Reading a minibinder's interface with a Nudix hydrolase domain

The starting design is a 71-residue, three-helix minibinder, and its target is a Nudix hydrolase domain-containing protein from the Patescibacteria group.

Target: MEEKINNRPAIGVATVVVKNKKILIGRDTRKGKDVYGVPGGHWENGESLKECAVREVKEESGIKCDNIKLISVYDFYREDKQKNYVTIGMKADYQSGELKNLKEEGRLEWDWYSVDEALKLNLFPADKILIKRYSSGVIFE

Starting design: GESFLGAFKANLLNPDDKPTTPEERQAVLRAARAEARRAHALGREDDLPMIRFMLDYWGFTEEEIAEVLRP

Backbone model:
């Protein structure tokens, strides 16, 4: 029997959370290499894309967000794996809560950055694309 | 497993995907070159930073990366 799920596209959600004109960025310091990004993860069965955004922001950073809007769809094909990856990019407003590293303390450090500060960081590239689209108003190219 | 900015991003950059033999390294470079040529031909400029990030993460040299990304 063919394994029908092993070559299907992967779908993730990444969210620019906005508070006072700053955006939520996490720093991953594992193995001595800092990589930065926005909250996000896999889209799971049983939730909408907006529910995924809210869930991932809450699970990773501890905060609640609302006013979720789609602002980006970015697809990327890895030729060596013959696999598509789709990142659904969202914009959200901070609602409430305090930042904390709920999952594995000391591995992700969340803070608020201006867009200009964020774009100078070593961002995961799909998140950099999303942040640029947030700042420029271009949704899909 | 260990997450890297979340499980989705970790699946893109799984360290276990790193090529370890000369043949595997050449195959990765050929695939990345095909991706870059497609990006140039279709005006998908955002793909180029993704390709660079993956190759850098897997330890390819700046010379190898520049050759992959050439117009």
């Amino acid at each position: 029997m063919e394994e029908k799920i092993n070559n299907r596209p992967a779908i993730g959600v990444a969210t620019v959370v906005v508070k006072n004109k700053k955006i939520l960025i996490g720093r991953d310091t594992r193995k001595g290499k800092d990589v930065y990004g926005v909250p996000g993860g896999h889209w799971e069965n049983g939730e909408s894309l907006k529910e995924c955004a809210v869930r991932e922001v809450k699970e990773e950073s501890g905060i609640k967000c609302d006013n979720i809007k789609l602002i980006s769809v970015y697809d990327f094909y890895r030729e060596d794996k013959q696999k598509n990856y789709v990142t659904i990019g969202m914009k959200a407003d901070y609602q409430s809560g305090e930042l904390k590293n709920l999952k594995e303390e000391g591995r992700l450090e969340w803070d608020w950055y201006s867009v200009d500060e964020a774009l100078k960081l070593n961002l995961f590239p799909a998140d950099k694309i999303l942040i640029k689209r947030y700042s420029s108003g271009v949704i899909f190219e | 497993g260990e997450s890297f900015l979340g499980a989705f991003k970790a699946n893109l950059l799984n360290p276990d995907d790193k090529p370890t033999t000369p043949e595997e390294r050449q195959a990765v470079l050929r695939a990345a070159r095909a991706e870059a040529r497609r990006a140039h031909a279709l005006g998908r400029e955002d793909d180029l930073p993704m390709i660079r990030f993956m190759l850098d993460y897997w330890g390819f040299t700046e010379e190898e990366i520049a050759e992959v990304l050439r117009p």

The binder's first helix sets F8 against target strand residues including G12, H42 and Y85, with L12 beside target F124. Its second helix meets the target's acidic E79 and D80, and its third covers target Y74, F76 and P125. Every structure and binding effect here is computed, with nothing measured. Each mutant is compared with the parent, the best design so far.

What happens with G to D at position 59?

Result: The mutant ranks level with the parent. Neither residue makes lasting contact with the target from this binder loop, so the new charge has no evident partner.

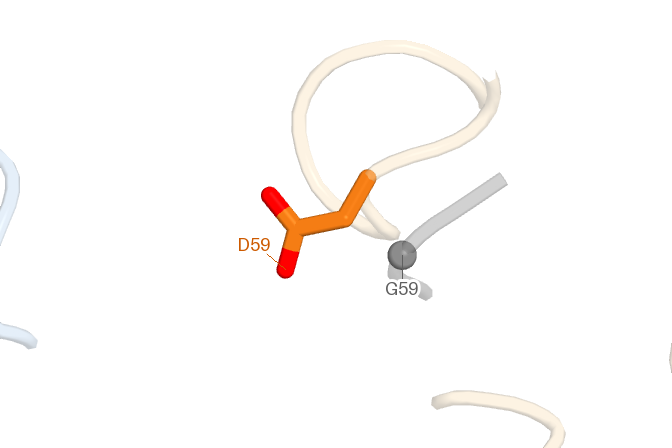
G to D at position 59, with no target residue near enough to draw; close-ups show old side chains gray, new ones orange and target residues blue. The close-ups each come from a single predicted structure, whose polar contacts are dashed; some don't hold up in repeat predictions, and the text doesn't count them.

What about E to Y at position 35 with M to F at position 54?

Result: Weaker binding is predicted. In the second helix, Y35 lies against target Y77 and E79 but lacks the glutamate's hydrogen bond to the E79 backbone. In the third, F54 reaches target R78, while binder F4 and L5 lose contacts elsewhere. Either change could be responsible.

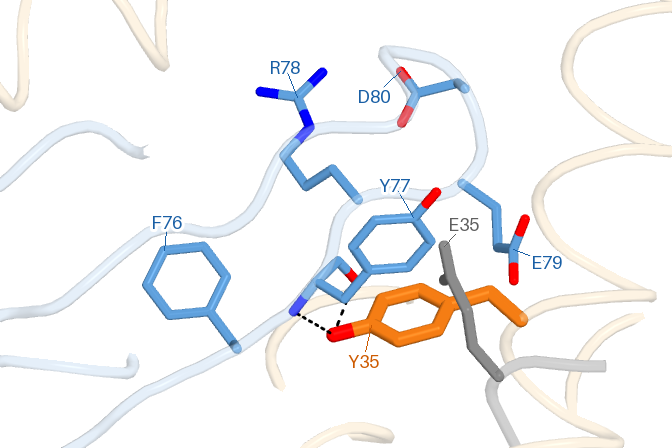
E to Y at position 35, with target Y77, R78, E79 and D80.

How does E to D at position 2 fare?

Result: The ranking hardly moves. Both acids only graze target R30 from the binder's opening loop, so their length seems unimportant.

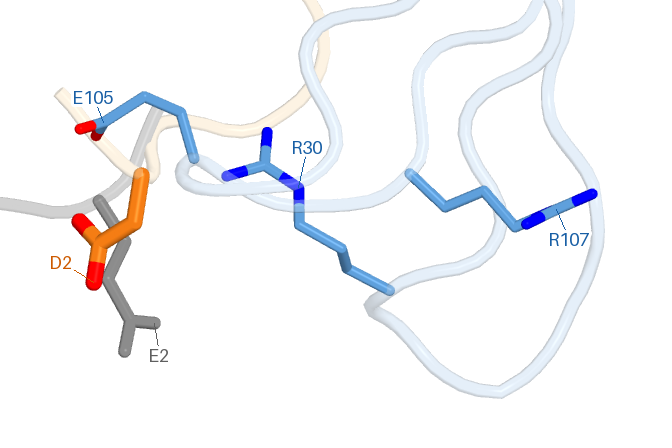
E to D at position 2, with target R30, E105 and R107.

And D to E at position 56?

Result: Predicted binding is about the same. The longer acid loses the third helix's salt bridge to target K33, which suggests that this pairing contributes little.

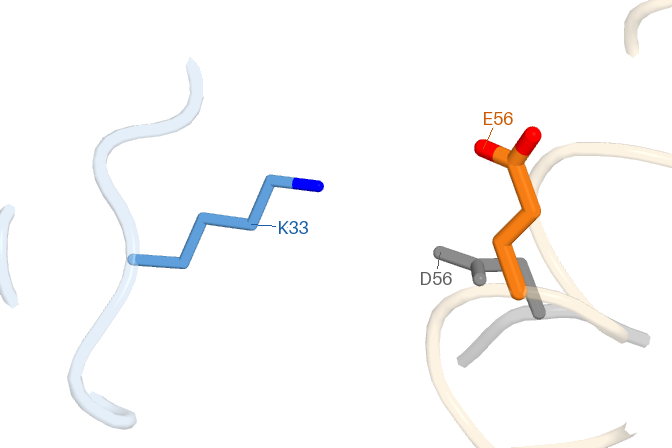
D to E at position 56, with target K33.

What follows from E to A at position 35 with F to N at position 53?

Result: This mutant ranks far lower, and its placement on the target is too uncertain to read. Alanine cannot make E35's side-chain hydrogen bond to target E79, and polar asparagine is a poor substitute for a ring resting on target V35 and P125. Either loss, or both, may explain the drop.

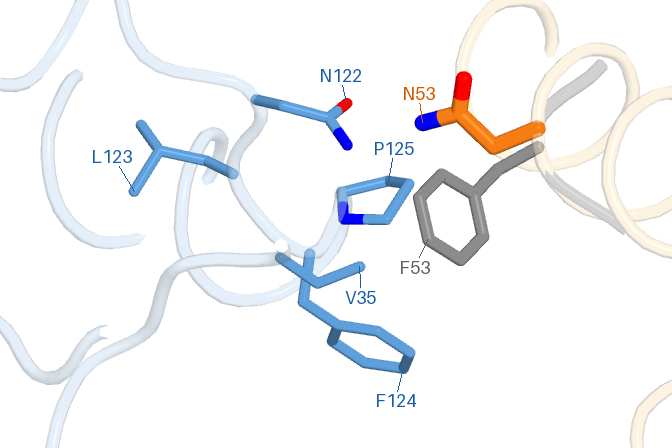
F to N at position 53, overlaid on the parent's pose, with target V35, F124 and P125.

What does K to W at position 9 do?

Result: The rank is essentially unchanged. Tryptophan keeps the first helix's contact with target F124 but gives up a salt bridge to D127 and a hydrogen bond to the V38 backbone. New contacts elsewhere, including binder M50 with target F124, may compensate.

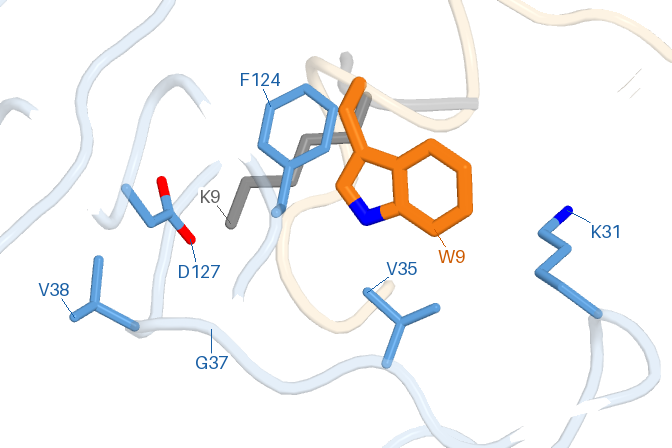
K to W at position 9, with target V38, F124 and D127.

How about F to Y at position 8?

Result: It ranks alongside the parent. With its added hydroxyl, the ring keeps target G12 but trades A10, I11, G41, H42 and Y85 for T87 and F124. The site apparently accepts either aromatic residue.

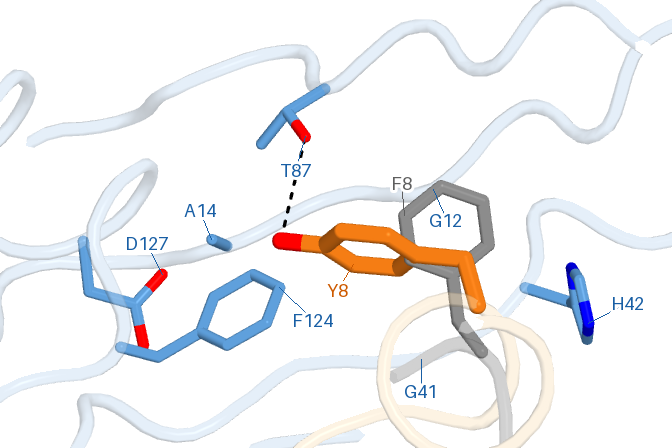
F to Y at position 8, with target G12, H42, T87 and F124.

What comes of L to F at position 12?

Result: The mutant is predicted to bind more tightly and becomes the parent. Leucine touches target Y85 and F124 and makes a backbone hydrogen bond to R78. Phenylalanine keeps all this and also presses against target F76 and R78. A broader, flat side chain probably fills this aromatic hollow better, although contacts in the binder's opening loop shift too.

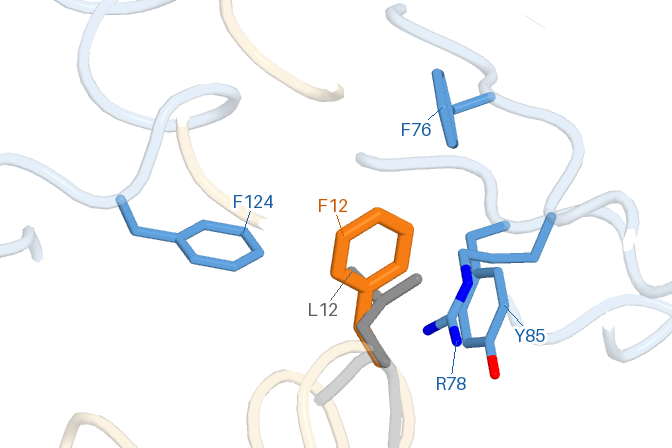
L to F at position 12, with target F76, R78, Y85 and F124.

What about E to D at position 2 with S to T at position 3?

Result: Neither gain nor loss is apparent. Binder D2 gains a backbone hydrogen bond to target R30, and T3 bonds to R30 through backbone where serine had a hydrogen bond. Such bonding depends little on side-chain identity, which may explain the tolerance.

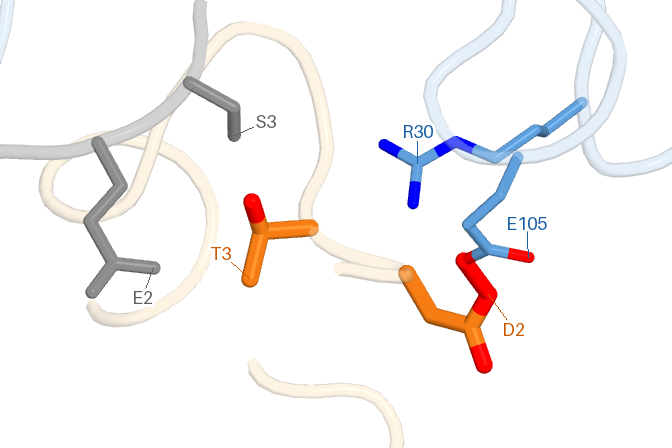
E to D at position 2 and S to T at position 3, the old binder overlaid on the new pose, with target R30 and E105.

What happens with F to L at position 12 and A to K at position 32?

Result: The pair ranks about even with the parent, which keeps F12. Leucine gives up the ring's packing against target F76 and R78. In the second helix, where alanine had no lasting contact, K32 forms a salt bridge with target D80, though near the positive R78. A gain there may offset a loss at position 12.

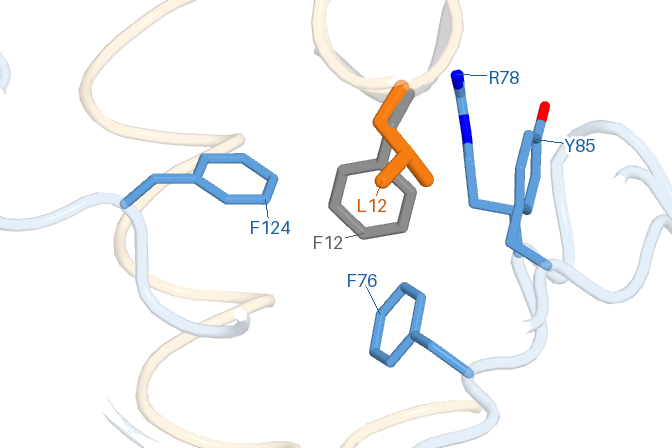
F to L at position 12, with target F76, R78, Y85 and F124.

How does N to L at position 11 fare?

Result: It is predicted to bind more weakly. The parent's N11, in the first helix, hydrogen-bonds with target K81 and Y85. Leucine loses those bonds, instead lying against target H42 and Y85 with a backbone bond to R78. The spot seems to prefer a polar side chain.

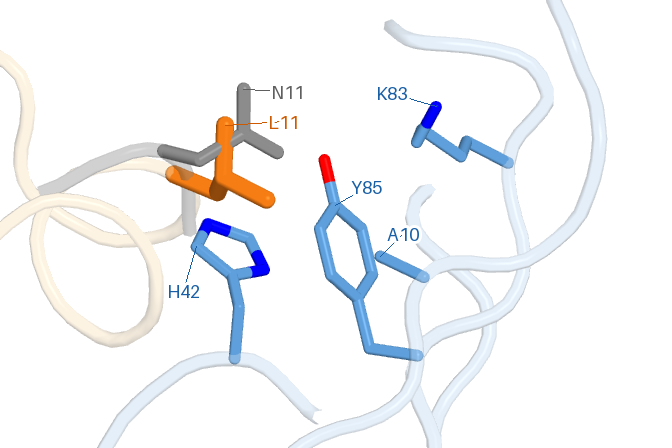
N to L at position 11, with target H42, K83 and Y85.

And A to K at position 32 with A to L at position 34?

Result: This mutant ranks higher, and both changes pass into the parent. Binder K32 again bridges to target D80 despite nearby R78, while L34 meets target E79 as alanine did, with more hydrocarbon surface. Binder D17 also regains its salt bridge to target R78. Neither change is tested alone, so the credit belongs to the pair.

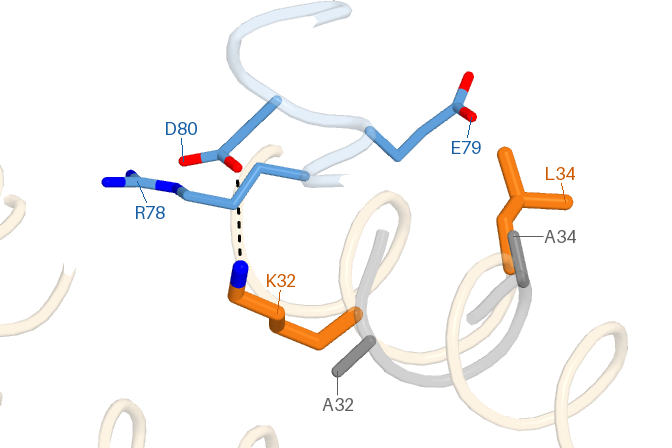
A to K at position 32 and A to L at position 34, with target R78, E79 and D80.

What follows from L to R at position 5 with L to F at position 13?

Result: Predicted binding weakens. Binder L5 nestles among target G26, D28, Y36, G37, L108 and W110, a largely nonpolar pocket where arginine finds no lasting hold. Binder F13 only brushes target F124, which leucine rested against, and binder F8 loses target A10, I11 and G12. The cost cannot be assigned to one change.

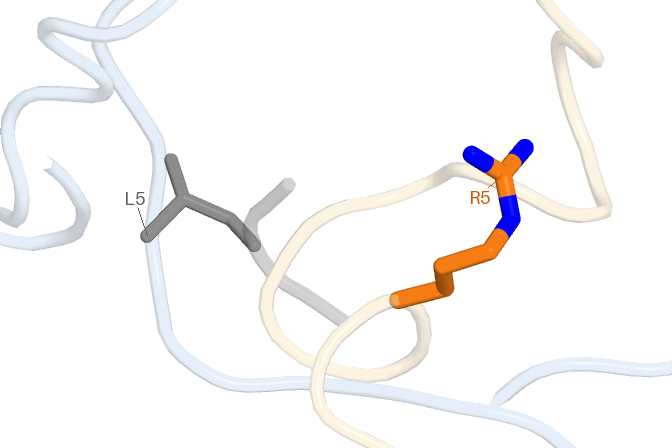
L to R at position 5, the old binder overlaid on the new pose, with no target residue near enough to draw.

What about L to K at position 5 with F to Y at position 12?

Result: The mutant roughly matches the parent, which stays. Lysine also leaves the pocket, just skimming target D28 and R30, while binder Y12 keeps target F76, Y85 and F124 but not R78. Either tyrosine compensates or the pocket matters less than it appears; the contacts do not say which.

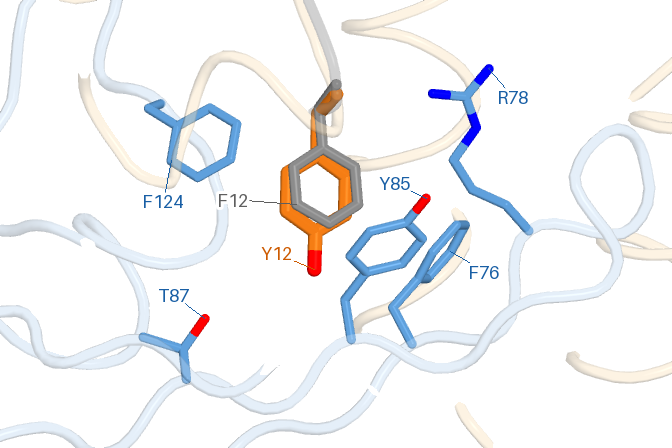
F to Y at position 12, with target F76, R78, Y85 and F124.

What does A to L at position 31 do?

Result: The rank falls. Both residues touch target E79 and D80 from the second helix, but binder E35 loses target F76 and binder P49 loses target P125. Extra bulk against the acidic loop may nudge the helices out of place.

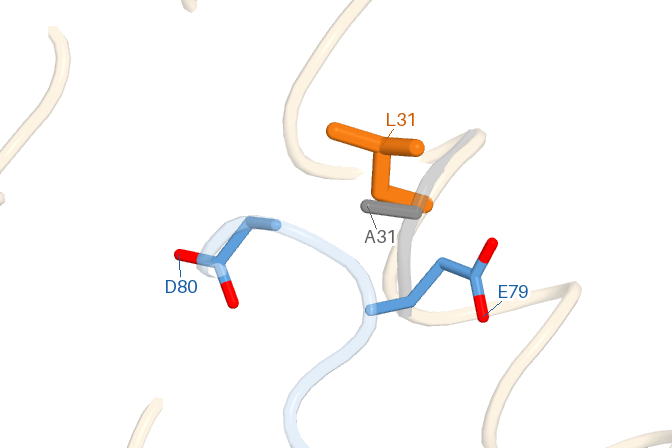
A to L at position 31, with target E79 and D80.

How about R to W at position 44?

Result: Binding is predicted to be weaker. From a binder loop, arginine makes a salt bridge with target D75 and a hydrogen bond to its backbone. Uncharged tryptophan makes no lasting contact, so losing this anchor is the likely cause.

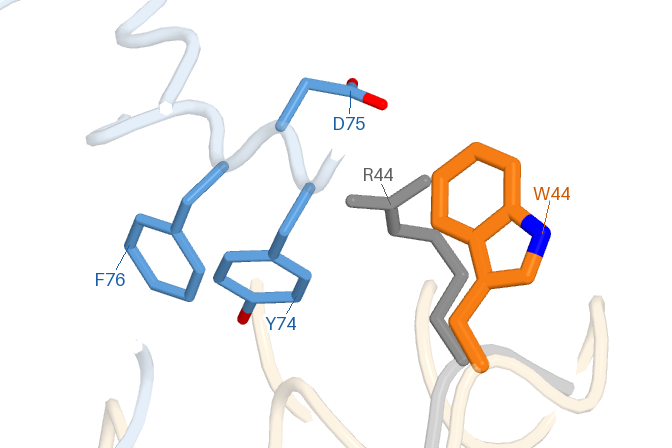
R to W at position 44, with target Y74, D75 and F76.

The best design overall carries L to F at position 12, A to K at position 32 and A to L at position 34. It ranks far higher than the start, with a confidently predicted interface.

Final design: GESFLGAFKANFLNPDDKPTTPEERQAVLRAKRLEARRAHALGREDDLPMIRFMLDYWGFTEEEIAEVLRP

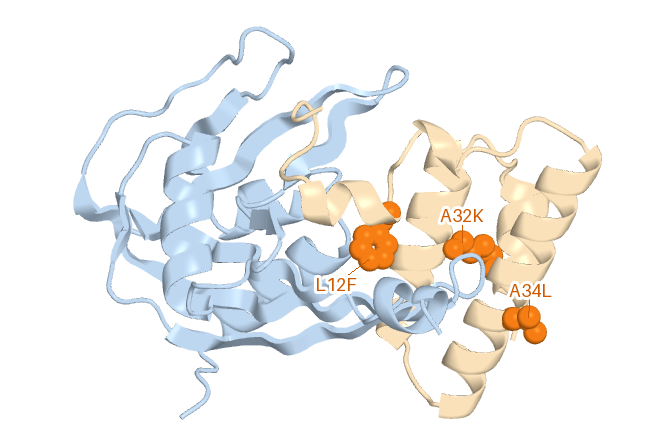
The final complex, target pale blue and binder pale orange, with side chains that differ from the start as orange spheres.

What does this target want from a binder? The predictions favor an aromatic ring at binder position 12, among target F76, Y85 and F124, with another at position 8 and a nonpolar third-helix face (M50, I51, F53) over target F76 and P125. Around that core they favor polar N11, positive R44 opposite target D75, a small residue at 31, and K32 with L34 beside target E79 and D80.

They weigh against leucine at binder position 11 or 31 and tryptophan at 44. Keeping binder E35, F53, M54, L5 and L13 is prudent, though that evidence comes only from paired changes. Binder positions 2, 3, 9, 56 and 59 tolerate the changes tried, so a salt bridge in a model is not always one that matters to predicted binding.